# Reshaping a nanobody against a CinA domain

The target was a CinA C-terminal domain-containing protein from Bacteroidota.

Target sequence: MKNYEHIGYCRNDWEKIAAIMIKRKETIAVAESVTAGLLQFCLSLTTNASKFFQGGITAFNLGQKARHLLVEPIQAETDNCVSEFTAAAMALEVCRMFSSQWGIGVTGYASPVPESRNAIFCYYAIVKNQCLIKKGKISFGKKIKDLLPQQYYTEAICTQLLRILHK

Starting nanobody, numbered sequentially along the chain: QVQLVETGGGLVQPGGSLRLSCTASGFTIRLRILTWYRQAPGKQRELVAVIIGEDNKTNYTDSVRGRFTISRDNTKNMVYLQMNSLKPEDTAVYYCNVLRSDSWGQGTQVTVSS

Co-folded model of the target and the binder:
Amino acid sequence: MKNYEHIGYCRNDWEKIAAIMIKRKETIAVAESVTAGLLQFCLSLTTNASKFFQGGITAFNLGQKARHLLVEPIQAETDNCVSEFTAAAMALEVCRMFSSQWGIGVTGYASPVPESRNAIFCYYAIVKNQCLIKKGKISFGKKIKDLLPQQYYTEAICTQLLRILHK
Amino acid sequence: QVQLVETGGGLVQPGGSLRLSCTASGFTIRLRILTWYRQAPGKQRELVAVIIGEDNKTNYTDSVRGRFTISRDNTKNMVYLQMNSLKPEDTAVYYCNVLRSDSWGQGTQVTVSS
């Protein structure tokens, strides 16, 4: 099993995110699939996390995304719940679920599977107050060494969120 | 207050076309996730089309893919649905909305019949 010392890799950036959101009296929730709770874990480690982090959910298949995150079939049947639209829908619903201003949705692949034609990638979306602030695709490949796909996605999302908050 | 008003429905023959319009007021649509839904008699409301992000990425339910086109005009604060090659099964009340909003307009009736 790989060493998990990197769980705190972007900890300073997560602490900056926490400080900014606490100062603004804003809150965040996250809906995960492929990152399997790692976004929630990183947020929970921040100083005074309970003042801004409302919680999150991990939904690991279509049925659970539909049941808990109200993901509709328009995209889910076509792409196995791995799309920008699914990530955005997850982000919007998690905001409703946890009554947060900010939401993050993440869906993708952490290992080669036939459904992705062996590609490893995710889609993410960041919403605020029902507005889609950022969406994107994060690809994981051989150039990325010494990180799990879940860690790489989480770090990339942290970077994007911090850039948004600095605007 | 958020309002979305749908127009452009009507009676059309199979194979025909219609263009639906949706005027938004009380908010700007630029950063919203915008949708068209439809509801046929006796059926649940279903998502038909979505447009997302500043790059206007779109997606459609399989039954309308290739025939319907969602678009928007941020300067006019309007959302559109161009419906081509209409079929009787497209008969429904059509609604525009922001994704996950509980506030629905009256919709606009589309009837495809000979």
């Amino acid at each position: 099993m790989k060493n998990y010392e990197h769980i705190g890799y972007c900890r300073n950036d997560w602490e900056k995110i926490a400080a900014i959101m606490i100062k603004r009296k804003e809150t965040i929730a996250v809906a995960e699939s492929v990152t399997a709770g790692l976004l929630q874990f990183c947020l929970s480690l921040t100083t005074n996390a309970s003042k801004f982090f409302q919680g999150g959910i991990t939904a690991f298949n279509l049925g659970q995304k539909a049941r808990h995150l109200l993901v509709e079939p328009i995209q889910a049947e076509t792409d196995n719940c791995v799309s920008e639209f699914t990530a955005a829908a997850m982000a919007l619903e998690v905001c409703r679920m946890f009554s947060s201003q900010w939401g993050i949705g993440v869906t993708g692949y952490a290992s080669p599977v036939p459904e992705s034609r062996n590609a490893i990638f995710c889609y993410y979306a960041i919403v605020k107050n029902q507005c889609l602030i950022k969406k994107g695709k994060i690809s994981f490949g051989k150039k990325i060494k010494d990180l799990l796909p879940q860690q790489y996605y989480t770090e990339a999302i942290c970077t994007q969120l911090l850039r948004i908050l600095h605007k | 207050q958020v309002q979305l008003v749908e127009t452009g429905g009507g009676l059309v023959q199979p194979g025909g076309s219609l263009r639906l319009s949706c005027t938004a007021s009380g908010f700007t649509i630029r950063l919203r996730i915008l949708t068209w839904y439809r509801q046929a008699p006796g059926k649940q409301r279903e998502l038909v089309a979505v447009i997302i992000g500043e790059d206007n990425k779109t997606n459609y339910t399989d039954s309308v893919r290739g025939r319907f086109t969602i678009s928007r005009d941020n300067t006019k604060n309007m959302v559109y649905l161009q419906m081509n090659s209409l079929k009787p099964e497209d008969t429904a009340v059509y609604y525009c909305n922001v994704l996950r909003s509980d506030s629905w307009g009256q919709g606009t009736q589309v009837t495809v019949s000979s």

All structures and effects described here were computed, and none was confirmed by experiment.

## 1. I33→Y and L99→I

In the starting binder, I33 of CDR1 touched target L92 and L132, while L99 of CDR3 touched target A89 and L92. With I33→Y and L99→I applied, predicted binding was greatly reduced. The candidate could not be placed reliably. Either a bulky ring or a branch nearer the backbone may have fitted this hydrophobic patch poorly. The starting design remained the template.

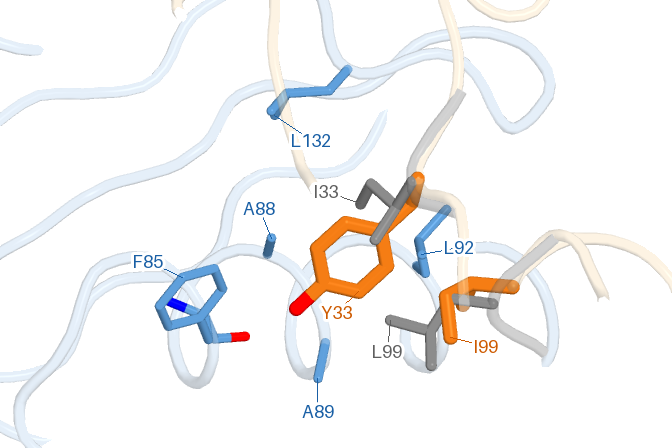
I33→Y and L99→I overlaid on the template's pose near F85, A89, L92 and L132, with old side chains gray, new ones orange and target residues blue. Here and below, any dashes link polar atoms that lie close in one sampled model; the description keeps to bonds found in a majority of the models.

## 2. I52→L and D102→E

I52 of CDR2 lay against target L132 and K135, and D102 of CDR3 grazed target R96. Our model suggested that I52→L with D102→E hardly affected recognition. L52 added target E84 and F85, binder K57 also reached E84, and E102 found no lasting partner. The extra contacts brought no clear benefit, so the template was kept.

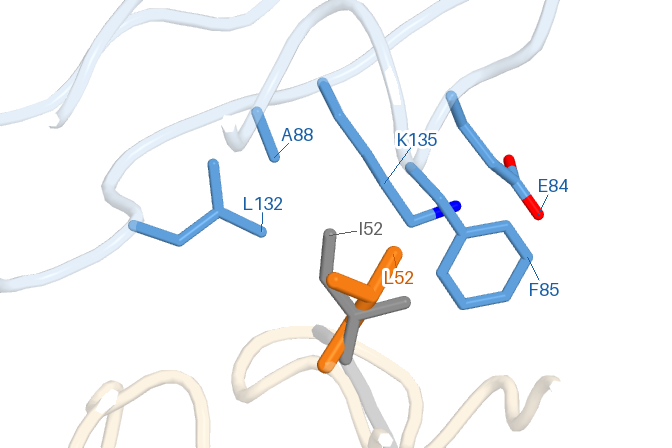
I52→L among target E84, F85, A88, L132 and K135.

## 3. L31→Q and I33→E

In CDR1, L31 touched target C131 and shared a backbone hydrogen bond with target L132, which I33 contacted along with L92. There was reason to expect that L31→Q with I33→E made binding much weaker. No dependable pose emerged, and both were dropped. Putting a charge against two leucines was plausibly costly, though neither substitution was tested alone.

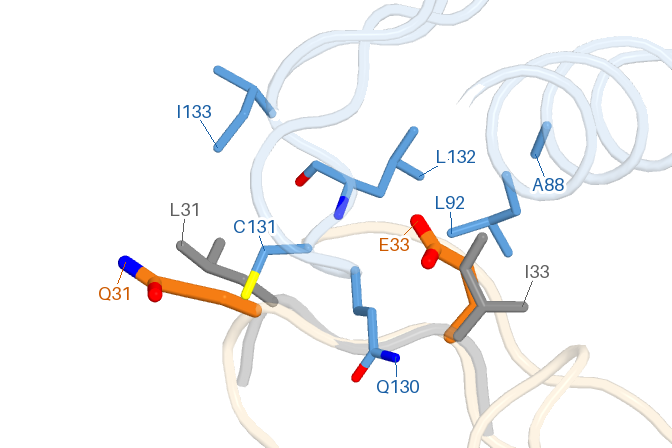
L31→Q and I33→E overlaid on the template's pose near target L92, C131 and L132.

## 4. L31→R and E54→D

This candidate replaced L31, beside target C131 and L132, and E54 of CDR2, which had no stable contact. Our model estimated that L31→R with E54→D boosted binding, and both entered the template. R31 preserved the packing and backbone hydrogen bond, while D54 remained unengaged, so the contacts did not explain the gain.

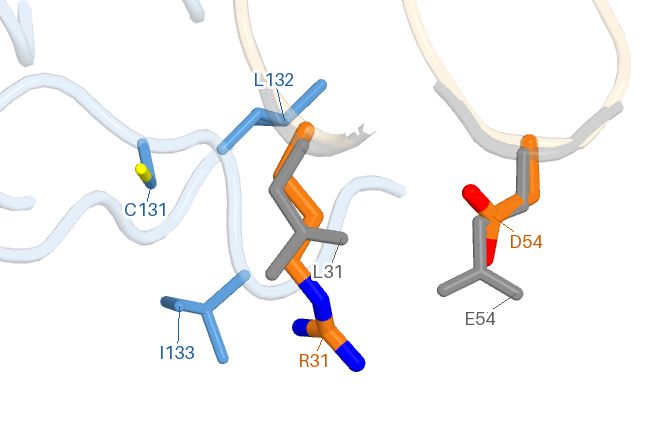
L31→R and E54→D with target C131, L132 and I133.

## 5. G53→L

G53 of CDR2 only brushed target L132 and K135. The G53→L change seemed to hurt predicted binding badly and was discarded. The model found no convincing arrangement of the complex. The loop may have needed glycine's small size or its unusual backbone freedom.

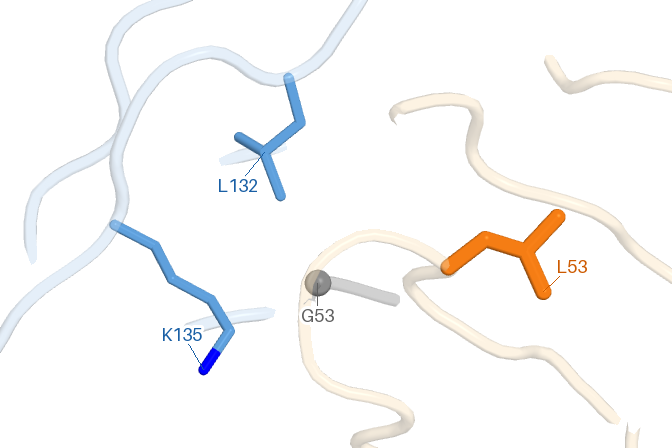
G53→L overlaid on the template's pose beside target L132 and K135.

## 6. I52→F

In the current template, I52 contacted target E84, F85 and K135. Introduced into the binder, I52→F improved the predicted affinity and was carried forward. F52 held those partners and added target L132, suggesting that a broad ring spanned the helix and strand better.

The binder also shifted. Its R31 gained a hydrogen bond to the target's L132 backbone, R32 settled against target Q130, I33 traded target L92 for L132, and framework L47 left target E72 and I74.

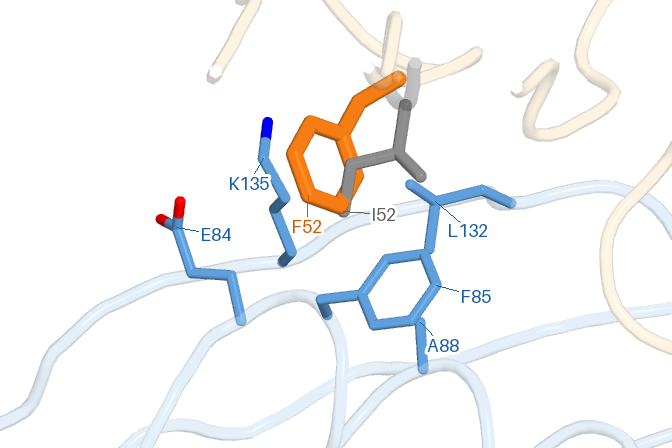
I52→F among target E84, F85, A88, L132 and K135.

## 7. V50→L

V50 of CDR2 rested on target F85. With V50→L applied, modelled binding fell sharply, so valine stayed. L50 touched both I74 and F85 of the target, but binder R32, T35 and Q44 lost their packing against target Q130, F85 and I74, respectively. Binder K57 also approached the like-charged target K135. The longer side chain probably gained its contact by unsettling the wider interface.

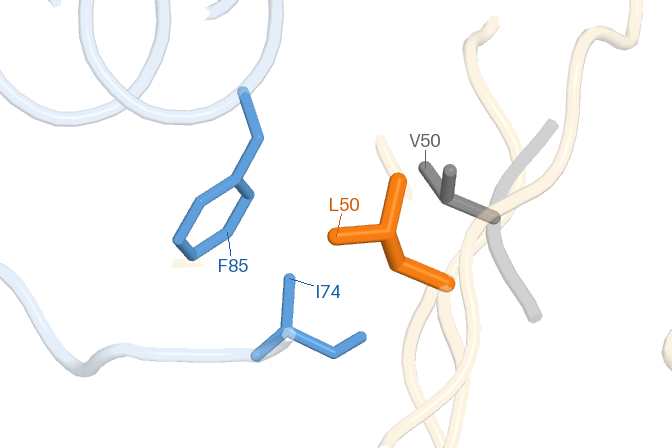
V50→L beside target I74 and F85.

## 8. D54→E and R100→K

By now D54 touched target L132, K134 and K135, forming a salt bridge with K135 and a hydrogen bond to its backbone. R100 of CDR3 hydrogen-bonded to the backbone of target L69 and L70, lay against L70, A89 and L92, and formed a salt bridge with E93.

Our model suggested that D54→E with R100→K severely hindered recognition. The pose was uncertain, and neither was kept. Both charges were conserved, so side-chain length or arginine's multiple hydrogen-bond donors may have mattered.

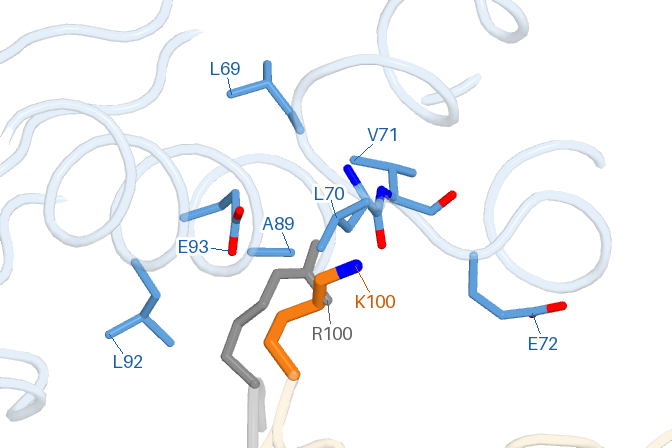
R100→K overlaid on the template's pose near target L69, L70, A89, L92 and E93.

## 9. T35→A and D54→N

T35 of CDR1 touched target F85, and D54 paired with target K135. There was reason to expect far weaker binding from T35→A with D54→N. No trustworthy complex was obtained, and the template stood. Alanine offered less packing surface and asparagine lacked the charge for a salt bridge, so either could have been responsible.

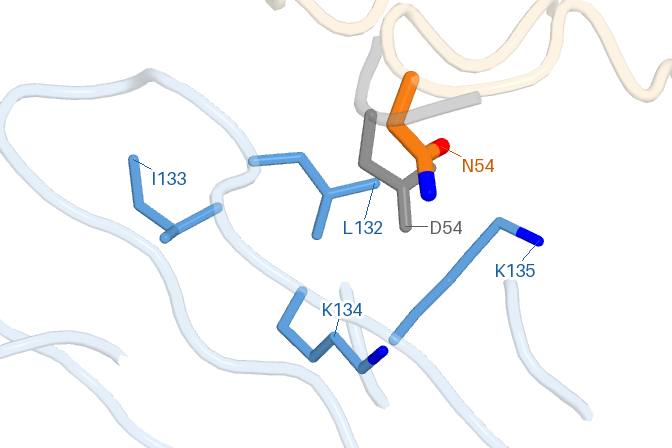
D54→N with target L132, I133, K134 and K135.

## 10. R32→N

R32 of CDR1 hydrogen-bonded to target Q130 and lay along Q130 and C131. Our model estimated that R32→N greatly diminished binding, and arginine was retained. The candidate had no reliable placement. Asparagine can form hydrogen bonds too, but perhaps lacked the necessary reach or charge.

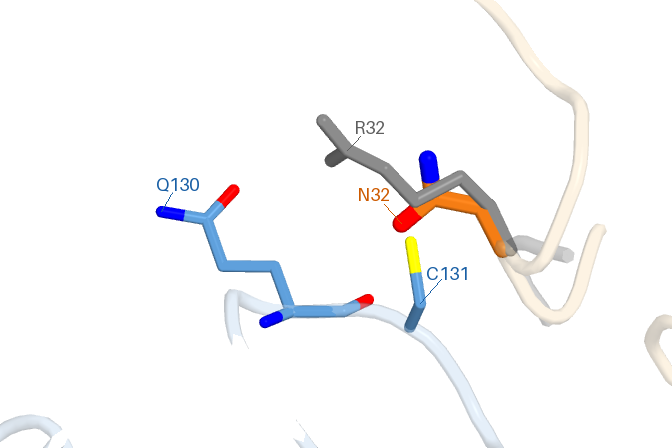
R32→N overlaid on the template's pose beside target Q130 and C131.

## 11. I33→P and D54→E

I33 touched target L132, while D54 engaged L132, K134 and K135 on that strand. The I33→P and D54→E changes seemed very damaging to predicted binding and were set aside. The binding geometry was unresolved. Proline may have distorted the CDR1 backbone, or the longer glutamate may have misaligned the pairing with target K135.

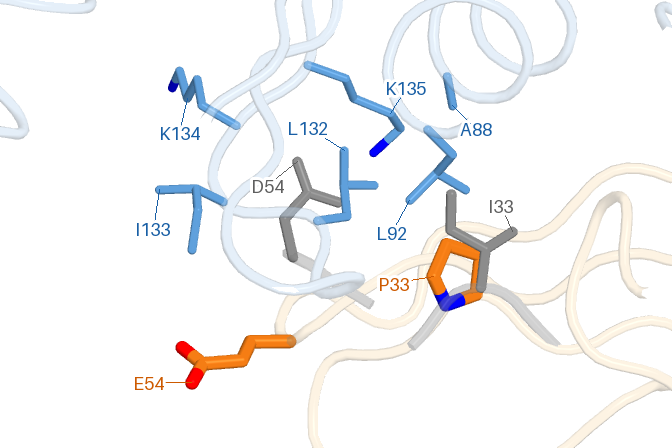
I33→P and D54→E overlaid on the template's pose near target L92, L132, K134 and K135.

## 12. T35→R and F52→M

T35 and F52 both touched target F85, with F52 also reaching E84, L132 and K135. Introduced together, T35→R and F52→M heavily compromised the predicted affinity and were not adopted.

In a shifted pose, R35 formed a salt bridge with target E72, while M52 lost target L132. Binder L47 moved from target F85 to E72, and binder N59 met F85. Binder Q44 and D54 lost target I74 and K134, respectively, and binder D55 neared the like-charged target E84. The new salt bridge apparently could not pay for this rearrangement.

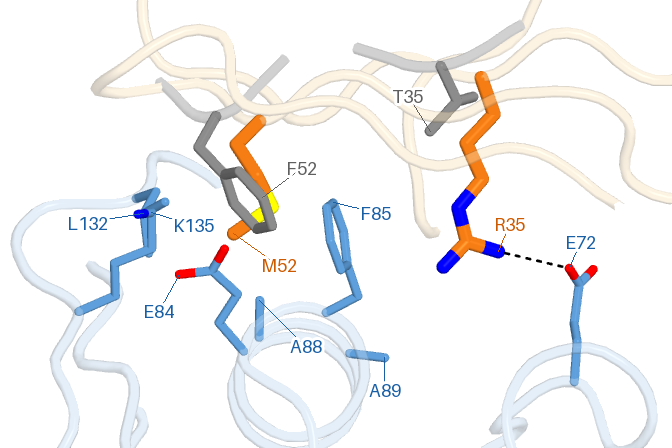
T35→R and F52→M with target E72, E84, F85, L132 and K135.

## 13. F52→Q

The ring of F52 sat among target E84, F85, L132 and K135. With F52→Q applied, binding was predicted to drop steeply, so phenylalanine stayed. No credible pose was found. A flexible polar amide was probably a poor replacement for the ring's flat hydrophobic surface.

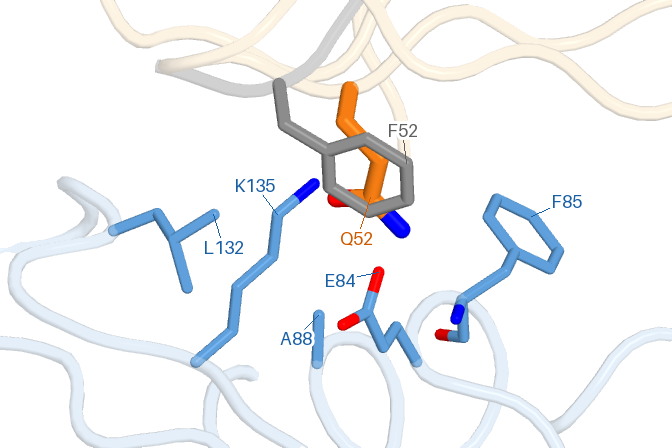
F52→Q among target E84, F85, A88, L132 and K135.

## 14. N56→D and L99→M

N56 of CDR2 had no persistent contact, whereas L99 now touched target F85, A88, A89 and L92. Our model suggested that N56→D with L99→M enhanced recognition, and both joined the template. M99 kept the same partners, D56 stayed free, and binder L47 lost target Q75. Unbranched methionine may have fitted the helix more comfortably, but the contacts revealed neither the cause nor which substitution helped.

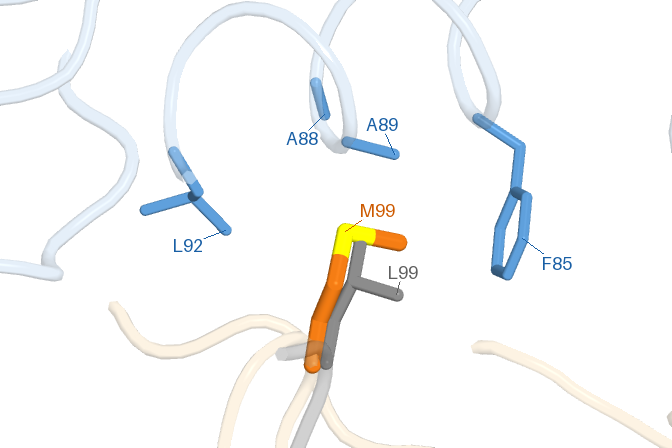
L99→M against target F85, A88, A89 and L92.

## 15. D54→Y and R100→I

D54 and R100 formed salt bridges with target K135 and E93, respectively, and both hydrogen-bonded to the target's backbone. There was reason to expect that D54→Y with R100→I made binding far weaker. The candidate could not be positioned with confidence and was rejected. Neither replacement could form a salt bridge, which likely contributed.

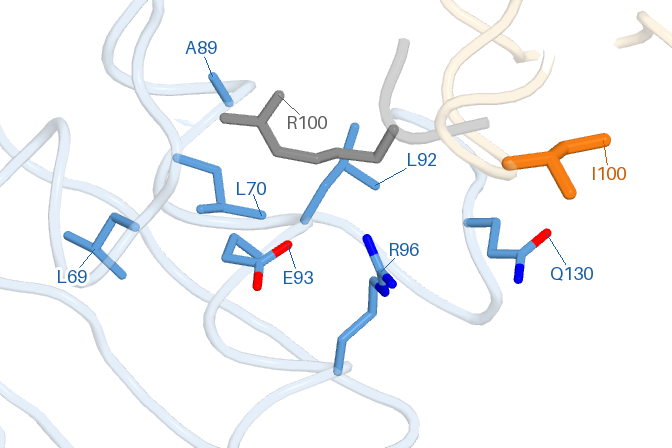
R100→I overlaid on the template's pose near target L69, L70, L92 and E93.

## 16. F52→Y

This substitution added a hydroxyl to the ring lying against target E84, F85, L132 and K135. Our model estimated that F52→Y left binding about the same. Y52 preserved those contacts and added a hydrogen bond to the backbone of target F85. That bond may merely have repaid the cost of stripping water from the hydroxyl. The template kept F52.

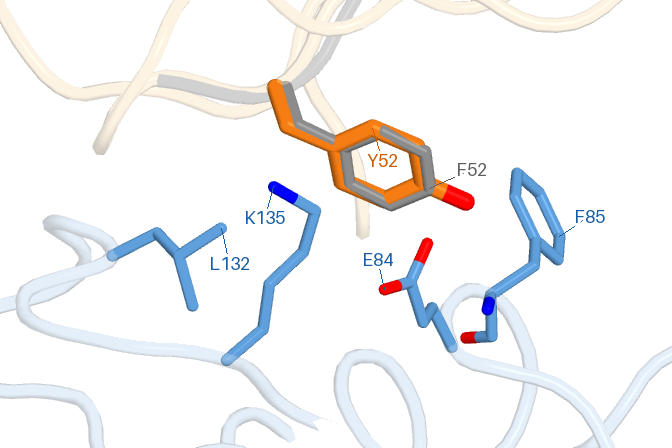
F52→Y among target E84, F85, L132 and K135.

## The resulting design and what the target favored

Candidate 14 was the best overall. It carried L31→R, I52→F, E54→D, N56→D and L99→M, and its predicted binding was far better than the starting design's, with a confidently modelled interface.

Final sequence: QVQLVETGGGLVQPGGSLRLSCTASGFTIRRRILTWYRQAPGKQRELVAVIFGDDDKTNYTDSVRGRFTISRDNTKNMVYLQMNSLKPEDTAVYYCNVMRSDSWGQGTQVTVSS

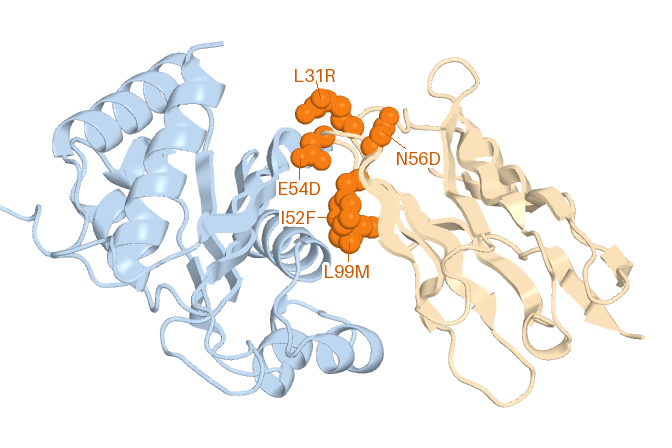
The whole final complex, with the target pale blue, the binder pale orange and side chains that differ from the start as orange spheres.

The predictions favored a hydrophobic center over target F85, A88, A89, L92 and L132. On the binder, this meant an aromatic ring at 52, either phenylalanine or tyrosine, supported by I33, T35 and a compact V50. Methionine suited position 99, although it was only tested together with D56.

Around that center, they favored binder R100 against target E93 and the L69–L70 backbone, D54 against target K135, and R32 against target Q130. Position 31 paired with target L132 through its backbone, whether leucine or arginine. Binder D55, K57 and D102 added salt bridges to target K135, E84 and R96, respectively.

The clearest substitutions to avoid were leucine at 50 or 53, glutamine at 52 and asparagine at 32, each predicted to be very harmful alone. Replacing I33, T35, D54 or R100 also fared badly, but only in pairs, leaving their individual importance less certain. An added contact was no guarantee of better predicted binding, especially when it disturbed the rest of the interface.